The binder, a nanobody, covered a mixed surface on an IS110 family transposase from Flavobacteriaceae, possibly a single domain of that protein. Leucines and a lysine on the target's strands lay beside acidic residues from its helices and loops. Every structure and every effect on binding described here was computed, and none was measured.

Target sequence: MKNEILKLSLGVDVSKETLAVCLCRLTARLTKEFEDPFEVSNDLSGFKKLVKWLLKNASSPEDIVVVMESTGIYHEALVYHLYGEGFPVSVMQSGRVKRYAQSLDQRSKTDALDSRMLAMLGCERELALWSHQIQYYVS

Starting nanobody: DVQLVESGGGLVQPGGSLRLSCAASESIAGIDLLAWYRQGPGEQRELVAVIRRTLKTYYADSVKGRFTISRDNAKNMVYLLMSNLRPEDTAVYYCNRIGYDPWGQGTQVTVSS

In silico complex, binder last:
Amino acid sequence: MKNEILKLSLGVDVSKETLAVCLCRLTARLTKEFEDPFEVSNDLSGFKKLVKWLLKNASSPEDIVVVMESTGIYHEALVYHLYGEGFPVSVMQSGRVKRYAQSLDQRSKTDALDSRMLAMLGCERELALWSHQIQYYVS
Amino acid sequence: DVQLVESGGGLVQPGGSLRLSCAASESIAGIDLLAWYRQGPGEQRELVAVIRRTLKTYYADSVKGRFTISRDNAKNMVYLLMSNLRPEDTAVYYCNRIGYDPWGQGTQVTVSS
């Protein structure tokens, strides 16, 4: 069980034009290991690059929960794309993200809402998953 | 939050078997990491087995090959089938989600002749 990876979580900080992403691994020792964050474009080209990269880090999409904050409409295209590729996706309300960030604030310098914090949240918590039913008349 | 209640413990002889049950108050279908832990007399609580939503499993070395974790999402149940029990398996067994602080009462397993 030592050194085994129990869970993968991708935090995504969504902007109009870019996606900042960070991968967190939860180990069997219950420690969190982070990949260096990076950016891709918030469009189909960026989505394809991100999916290709994710599949290098896991044997199937179901192994990685993708976590992002609701940001008006800018996250919607990404959500549909990742869901269609088979990734579990959680879209969190800002208030929940903020409360989690506050619980960490005494040790954090800044940016408690960035992609690293979202990835950590996905490793530490079981989050409600987005489903196609929620989008029936939202778009 | 999901409440998890353990049951099925008891007194068994060395070499015996038991099946522990963990009943959830809500659906577990969306919960990824479900686990059994145990705490022996005077010891710290240790992770025994993990099962993912994908049904992939992980076991502590001390129980590998003897214990089997399973989940039934339709019944909201998690199980631990324990075989070839040894005195060192004597402990209070807990079912929980990885990373969650509230613990149930646990269920006592005692392996003694």
């Amino acid at each position: 069980m030592k050194n085994e990876i129990l869970k993968l979580s991708l935090g995504v900080d969504v902007s109009k034009e870019t996606l900042a992403v960070c991968l967190c691994r939860l180990t069997a020792r219950l420690t969190k290991e982070f990949e260096d964050p990076f950016e891709v474009s918030n469009d189909l080209s960026g989505f394809k690059k991100l999916v290709k990269w994710l599949l290098k880090n896991a044997s199937s999409p179901e192994d990685i929960v993708v976590v992002m904050e609701s940001t008006g409409i800018y996250h919607e295209a990404l959500v549909y794309h990742l869901y269609g590729e088979g990734f579990p996706v959680s879209v969190m309300q800002s208030g929940r993200v903020k409360r989690y960030a506050q619980s960490l604030d005494q040790r954090s310098k800044t940016d408690a809402l960035d992609s690293r914090m979202l990835a950590m949240l996905g490793c530490e918590r079981e989050l409600a998953l987005w489903s196609h039913q929620i989008q029936y008349y939202v778009s | 939050d999901v409440q998890l209640v353990e049951s099925g413990g008891g007194l068994v002889q060395p070499g015996g078997s038991l099946r522990l049950s963990c009943a959830a108050s809500e659906s577990i279908a969306g919960i990824d990491l479900l686990a059994w832990y145990r705490q022996g007399p005077g010891e710290q609580r240790e992770l025994v087995a993990v099962i993912r939503r994908t049904l992939k499993t992980y076991y502590a070395d001390s129980v590998k090959g003897r214990f089997t974790i399973s989940r039934d999402n339709a019944k909201n149940m998690v199980y631990l089938l324990m075989s070839n029990l040894r005195p060192e398996d004597t402990a209070v067994y807990y079912c929980n989600r990885i990373g969650y602080d509230p613990w149930g009462q646990g269920t006592q397993v005692t392996v003694s002749s």

Residues are numbered sequentially along each chain, not by an antibody scheme. Each design made one replacement in the template, the best nanobody up to that point, and was compared with it.

## Design 1: R53M

Binder R53, in CDR2, grazed target P88 and L129. Replacing it with methionine was computed to be unfavorable, and the template was kept. The variant had no reliable pose, and the arginine's faint contacts did not explain the result.

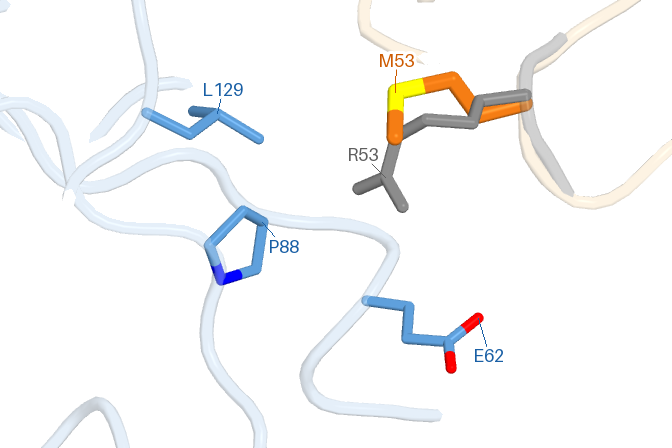
R53M laid onto the template's pose near target E62, P88 and L129, with the old side chain gray, the new one orange and target residues blue. Each close-up shows one of several predicted models, with close polar atoms joined by dashes; only those that persist from model to model count as bonds in the text.

## Design 2: L33F

In CDR1, L33 rested against target L6 and K7, and its backbone hydrogen-bonded to target E126. Phenylalanine brought a large predicted loss and was discarded. No dependable placement emerged; a rigid aromatic ring may have been too bulky for the space beside the strand.

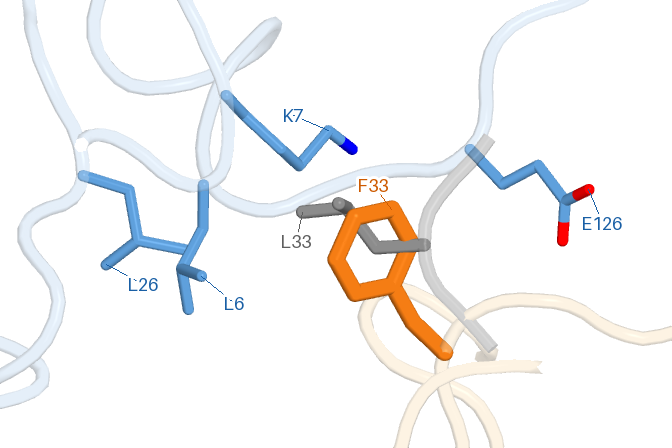
L33F with target L6, K7, L26 and E126.

## Design 3: R53K

Lysine took the place of R53, which lightly brushed target P88 and L129. The modelled interaction got weaker, so arginine stayed. The pose was uncertain, but positive charge alone seemed not to substitute for arginine.

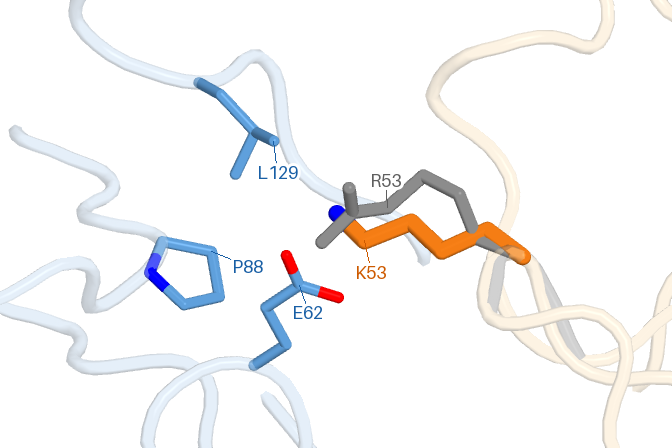
R53K laid onto the template's pose near target E62, P88 and L129.

## Design 4: R52Y

R52 of CDR2 formed a hydrogen bond with the backbone of target L6 and a salt bridge with target D63. Tyrosine was predicted to diminish binding sharply and was rejected. The complex could not be modelled with confidence, plausibly because tyrosine lacks arginine's charge and multiple hydrogen-bond donors.

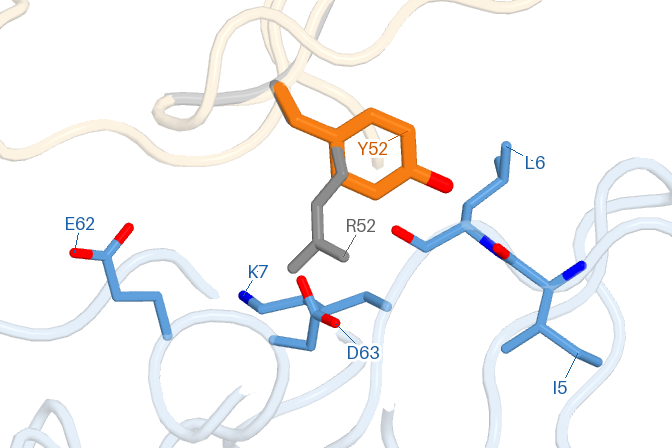
R52Y laid onto the template's pose near target I5, L6, K7, E62 and D63.

## Design 5: G99L

G99, in CDR3, made only marginal contact with target E124. Leucine was predicted to boost binding, and this design became the template. The new side chain lay against target L26, L30 and E124, while binder R97 lost its contact with target E126. Leucine probably buried nonpolar surface that glycine had left uncovered.

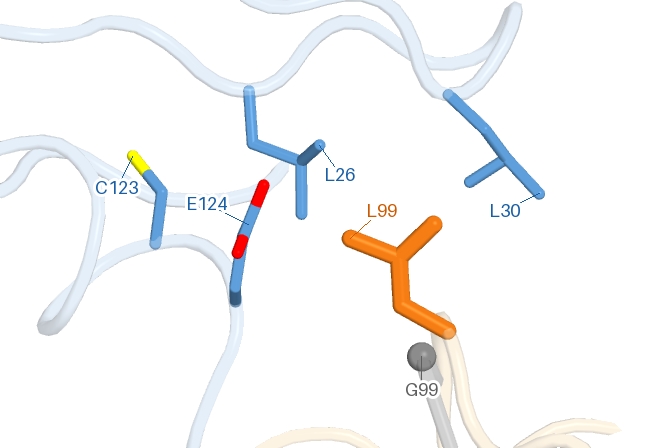
G99L with target L26, L30, C123 and E124.

## Design 6: R53M

Methionine was tried on the new template, where R53 just reached target L129. Predicted binding was essentially unchanged, and the replacement was not adopted. M53 made no persistent target contact, and the backbone hydrogen bond from binder L33 to target E126 disappeared. The contrast with design 1 suggested that the effect depended on the rest of the binder.

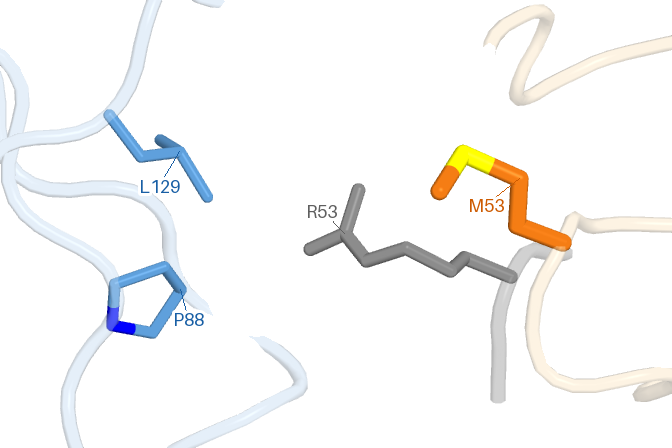
R53M with target P88 and L129.

## Design 7: L33V

Valine replaced L33, which leaned on target K7 and made a backbone hydrogen bond to target E126. The modelled interaction got much weaker, leaving the template in place. V33 kept the hydrogen bond but no longer packed against K7, probably because it was too short. Binder Y58 gained contact with target A28 and lost its hydrogen bond to the backbone of target I5.

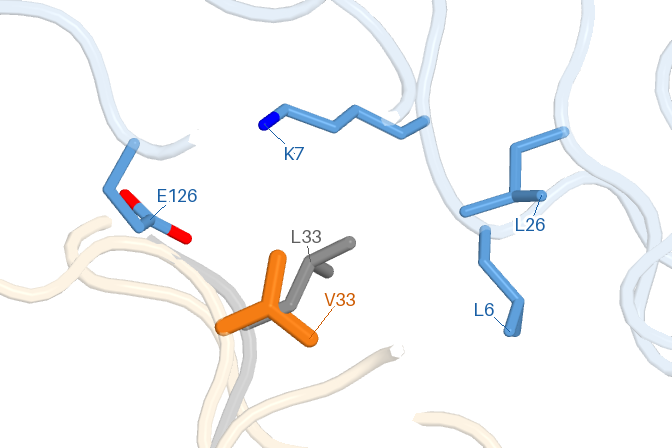
L33V with target L6, K7, L26 and E126.

## Design 8: I31L

I31 of CDR1, which lay against target E126, was changed to its isomer leucine. The computed effect was neutral, and isoleucine was retained. L31 only skimmed E126, suggesting that close packing here mattered little.

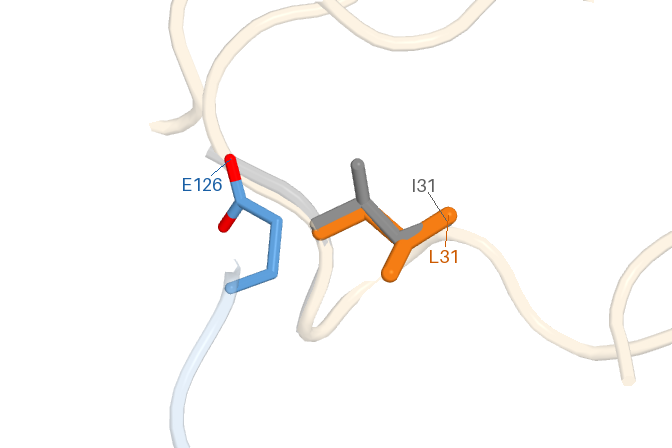
I31L with target E126.

## Design 9: L33K

Lysine was placed at L33, whose side chain met target K7 and whose backbone bonded to target E126. This was computed to be strongly unfavorable and was dropped. No trustworthy pose was obtained. A positive charge beside K7, in place of nonpolar packing, was a likely cause.

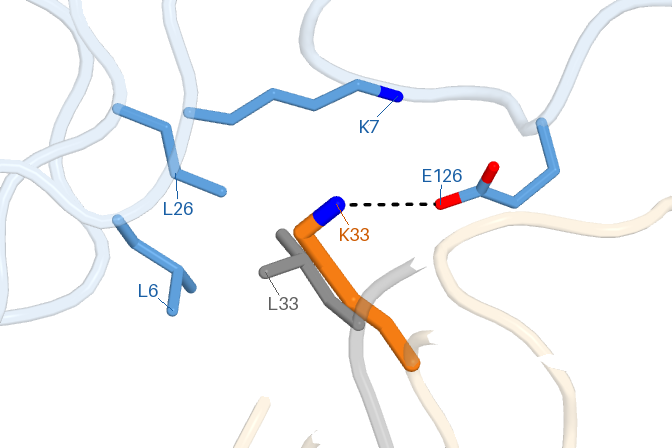
L33K with target L6, K7, L26 and E126.

## Design 10: T57P

T57, in CDR2, had no lasting contact with the target. Proline gave a predicted gain and entered the template. It made no steady contact either, but binder D32 now packed against target K7 and E126 and formed a salt bridge with K7. Binder R52 and Y58 lost their hydrogen bonds to the backbone of target L6 and I5, respectively. Proline restricts the backbone, so it may have acted indirectly by adjusting how the nanobody sat.

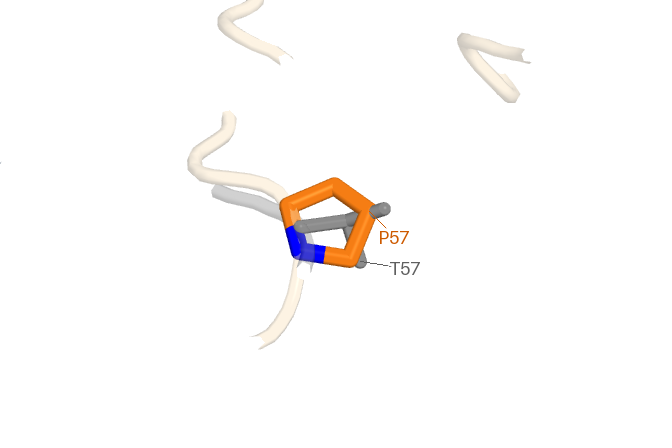
T57P, with no target residue close enough to be drawn.

## Design 11: G30P

Proline was introduced at G30, a CDR1 residue in glancing contact with target E126. A predicted loss followed, and glycine was kept. P30 touched E126 just as lightly, but binder D32 stopped packing against that glutamate. The loop may have needed a backbone shape open to glycine but not proline.

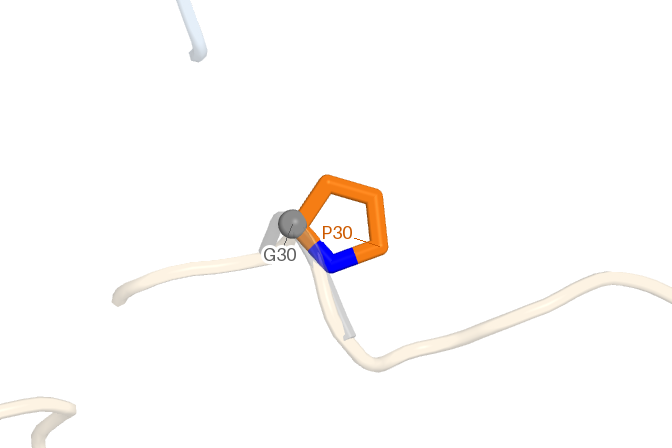
G30P, with no target residue close enough to be drawn.

## Design 12: L33R

L33, in contact with target L6 and K7 in this template, was exchanged for arginine. Predicted binding fell steeply, and the template stood. The variant's placement was unreliable. As with lysine, a long cationic side chain presumably suited neither the nonpolar L6 nor the positive K7.

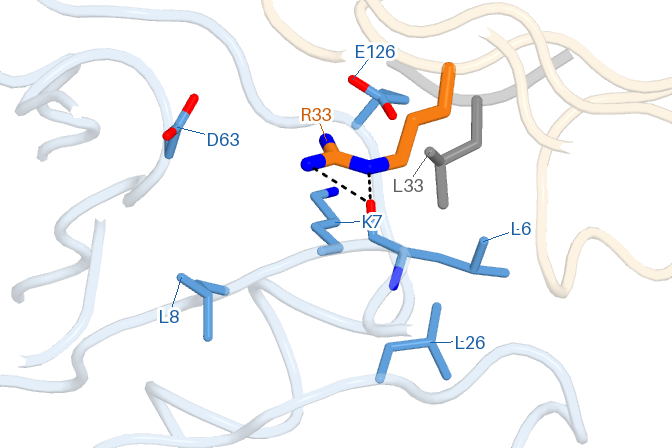
L33R with target L6, K7, L8, L26, D63 and E126.

## Design 13: L55G

Glycine replaced L55, a CDR2 residue that rested on target D63. The change was computed to be favorable and was carried forward. G55 had no stable target contact, but binder K56 formed a salt bridge with D63, and binder R52 regained its hydrogen bond to the backbone of target L6. Binder T54 lost a hydrogen bond to D63, and binder D32 and L33 stopped packing against target E126 and L6, respectively. Removing a greasy side chain from beside a carboxylate, or freeing the turn, may have let a better-matched partner reach D63.

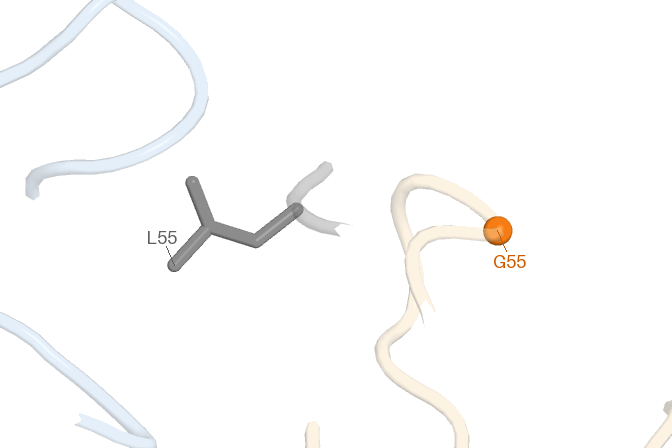
L55G, with the old binder laid onto the new pose and no target residue close enough to be drawn.

## Design 14: R52L

R52, now hydrogen-bonded to the backbone of target I5 and L6, was replaced by leucine. The predicted loss was large, and arginine remained. L52 scarcely reached L6. Binder T54, K56 and Y58 lost their contacts with target E62, D63 and A28, respectively. Binder L33 regained target L6, and binder D32 pressed against the like-charged target E126. Since leucine's side chain cannot donate hydrogen bonds, CDR2 had probably lost an anchor.

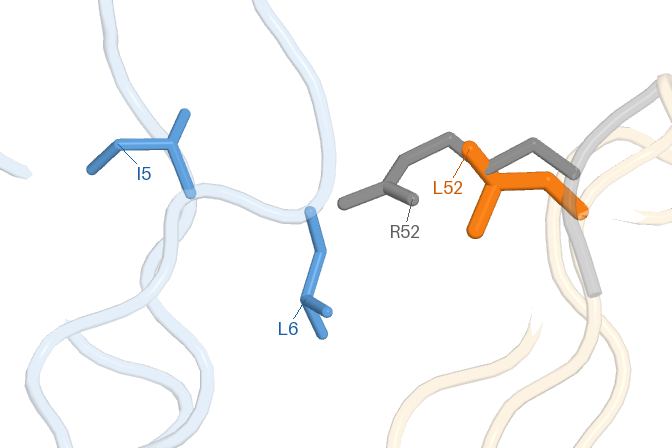
R52L with target I5 and L6.

## Design 15: R53M

Methionine was again substituted for R53, which here brushed target V65, P88 and L129. The modelled interaction became far weaker, and the template was unchanged. M53 held no steady contact, binder R52 lost both hydrogen bonds to the target backbone, and binder D32 stopped packing on target K7, although binder R97 gained a salt bridge with target E126. R53 may help position its neighbors, to a degree that varies with the template.

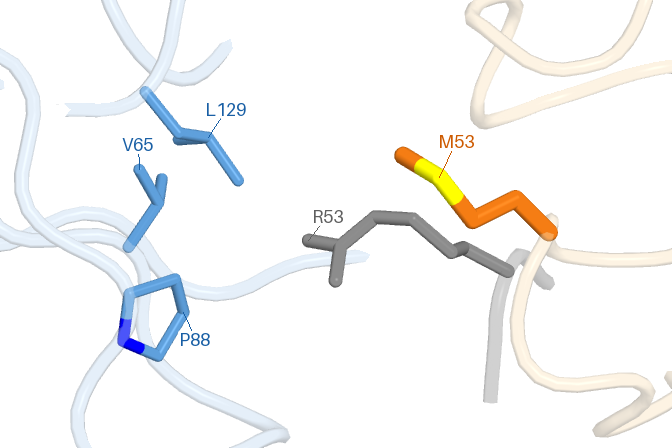
R53M with target V65, P88 and L129.

## Design 16: V50L

V50 of CDR2, seated against target L6, was enlarged to leucine. This was predicted to diminish binding greatly and was set aside. L50 still touched L6, but binder D32 no longer packed against target K7. The extra bulk may have displaced the strand, though the contacts hardly accounted for so large an effect.

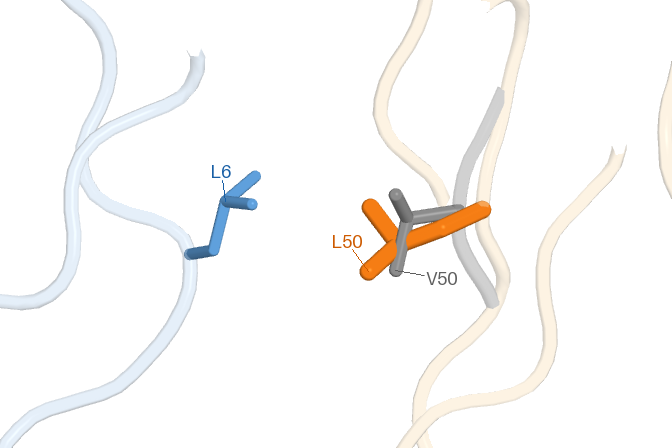
V50L with target L6.

## Design 17: L33I

Isoleucine was tried at L33, which packed against target K7. It was computed to be unfavorable, so leucine stayed. I33 touched both target L6 and K7, so the contacts did not explain the loss. Branching next to the backbone, shared with valine, may have fitted poorly.

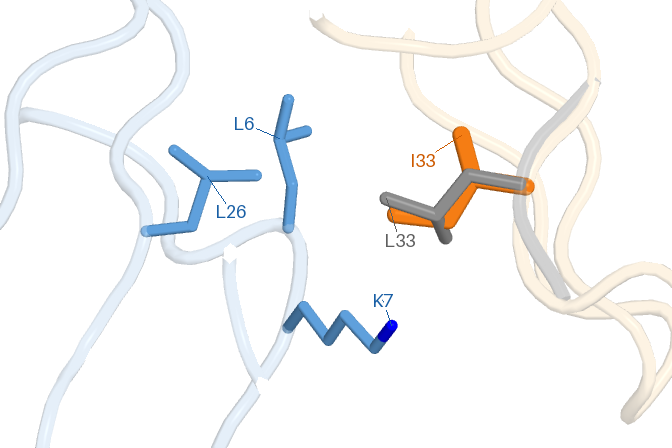
L33I with target L6, K7 and L26.

## Design 18: I31V

I31, still against target E126, was shortened to valine. The modelled interaction stayed about the same, and the template was retained. V31 kept the contact, suggesting that isoleucine's extra methyl group contributed little.

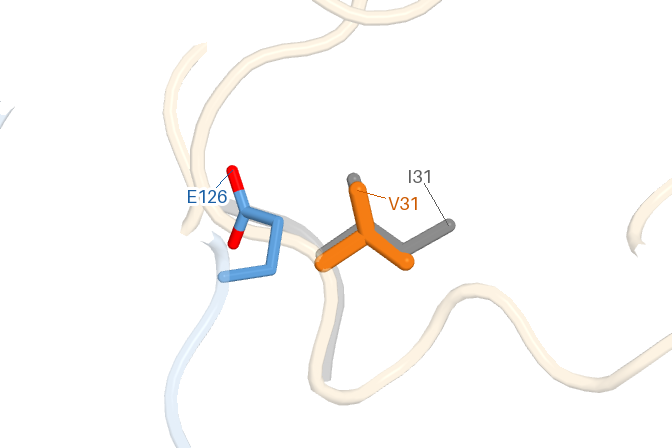
I31V with target E126.

## The final design and the target's preferences

The best nanobody was design 13, carrying L55G+T57P+G99L. It showed a large predicted gain over the start and had a confidently modelled interface.

Final nanobody: DVQLVESGGGLVQPGGSLRLSCAASESIAGIDLLAWYRQGPGEQRELVAVIRRTGKPYYADSVKGRFTISRDNAKNMVYLLMSNLRPEDTAVYYCNRILYDPWGQGTQVTVSS

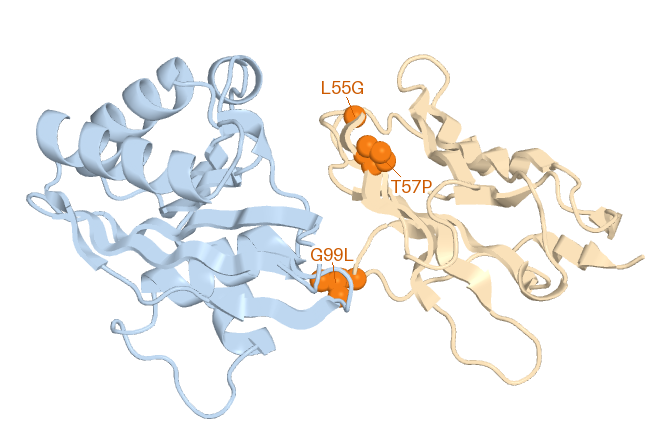
The final complex, with the target pale blue, the binder pale orange and the side chains that differ from the start as orange spheres.

The predictions favored a binder that gripped the target's N-terminal segment through several residues. Binder R52 supplied hydrogen bonds to the backbone of target I5 and L6, binder V50 and Y58 covered L6, and binder L33 and D32 met target K7 with packing and a salt bridge. Binder K56 and K64 paired with target D63 and E4, while nonpolar I98 and L99 covered target L30 and L26. Glycine at binder position 55 and proline at 57 were favored without steady contacts of their own.

Binder position 31 tolerated isoleucine, leucine or valine, whereas position 33 preferred leucine to every aromatic, cationic or β-branched alternative tried. The predictions also argued against tyrosine or leucine in place of R52, leucine in place of V50, proline in place of G30, and methionine or lysine in place of R53, despite that arginine's faint contact with the target.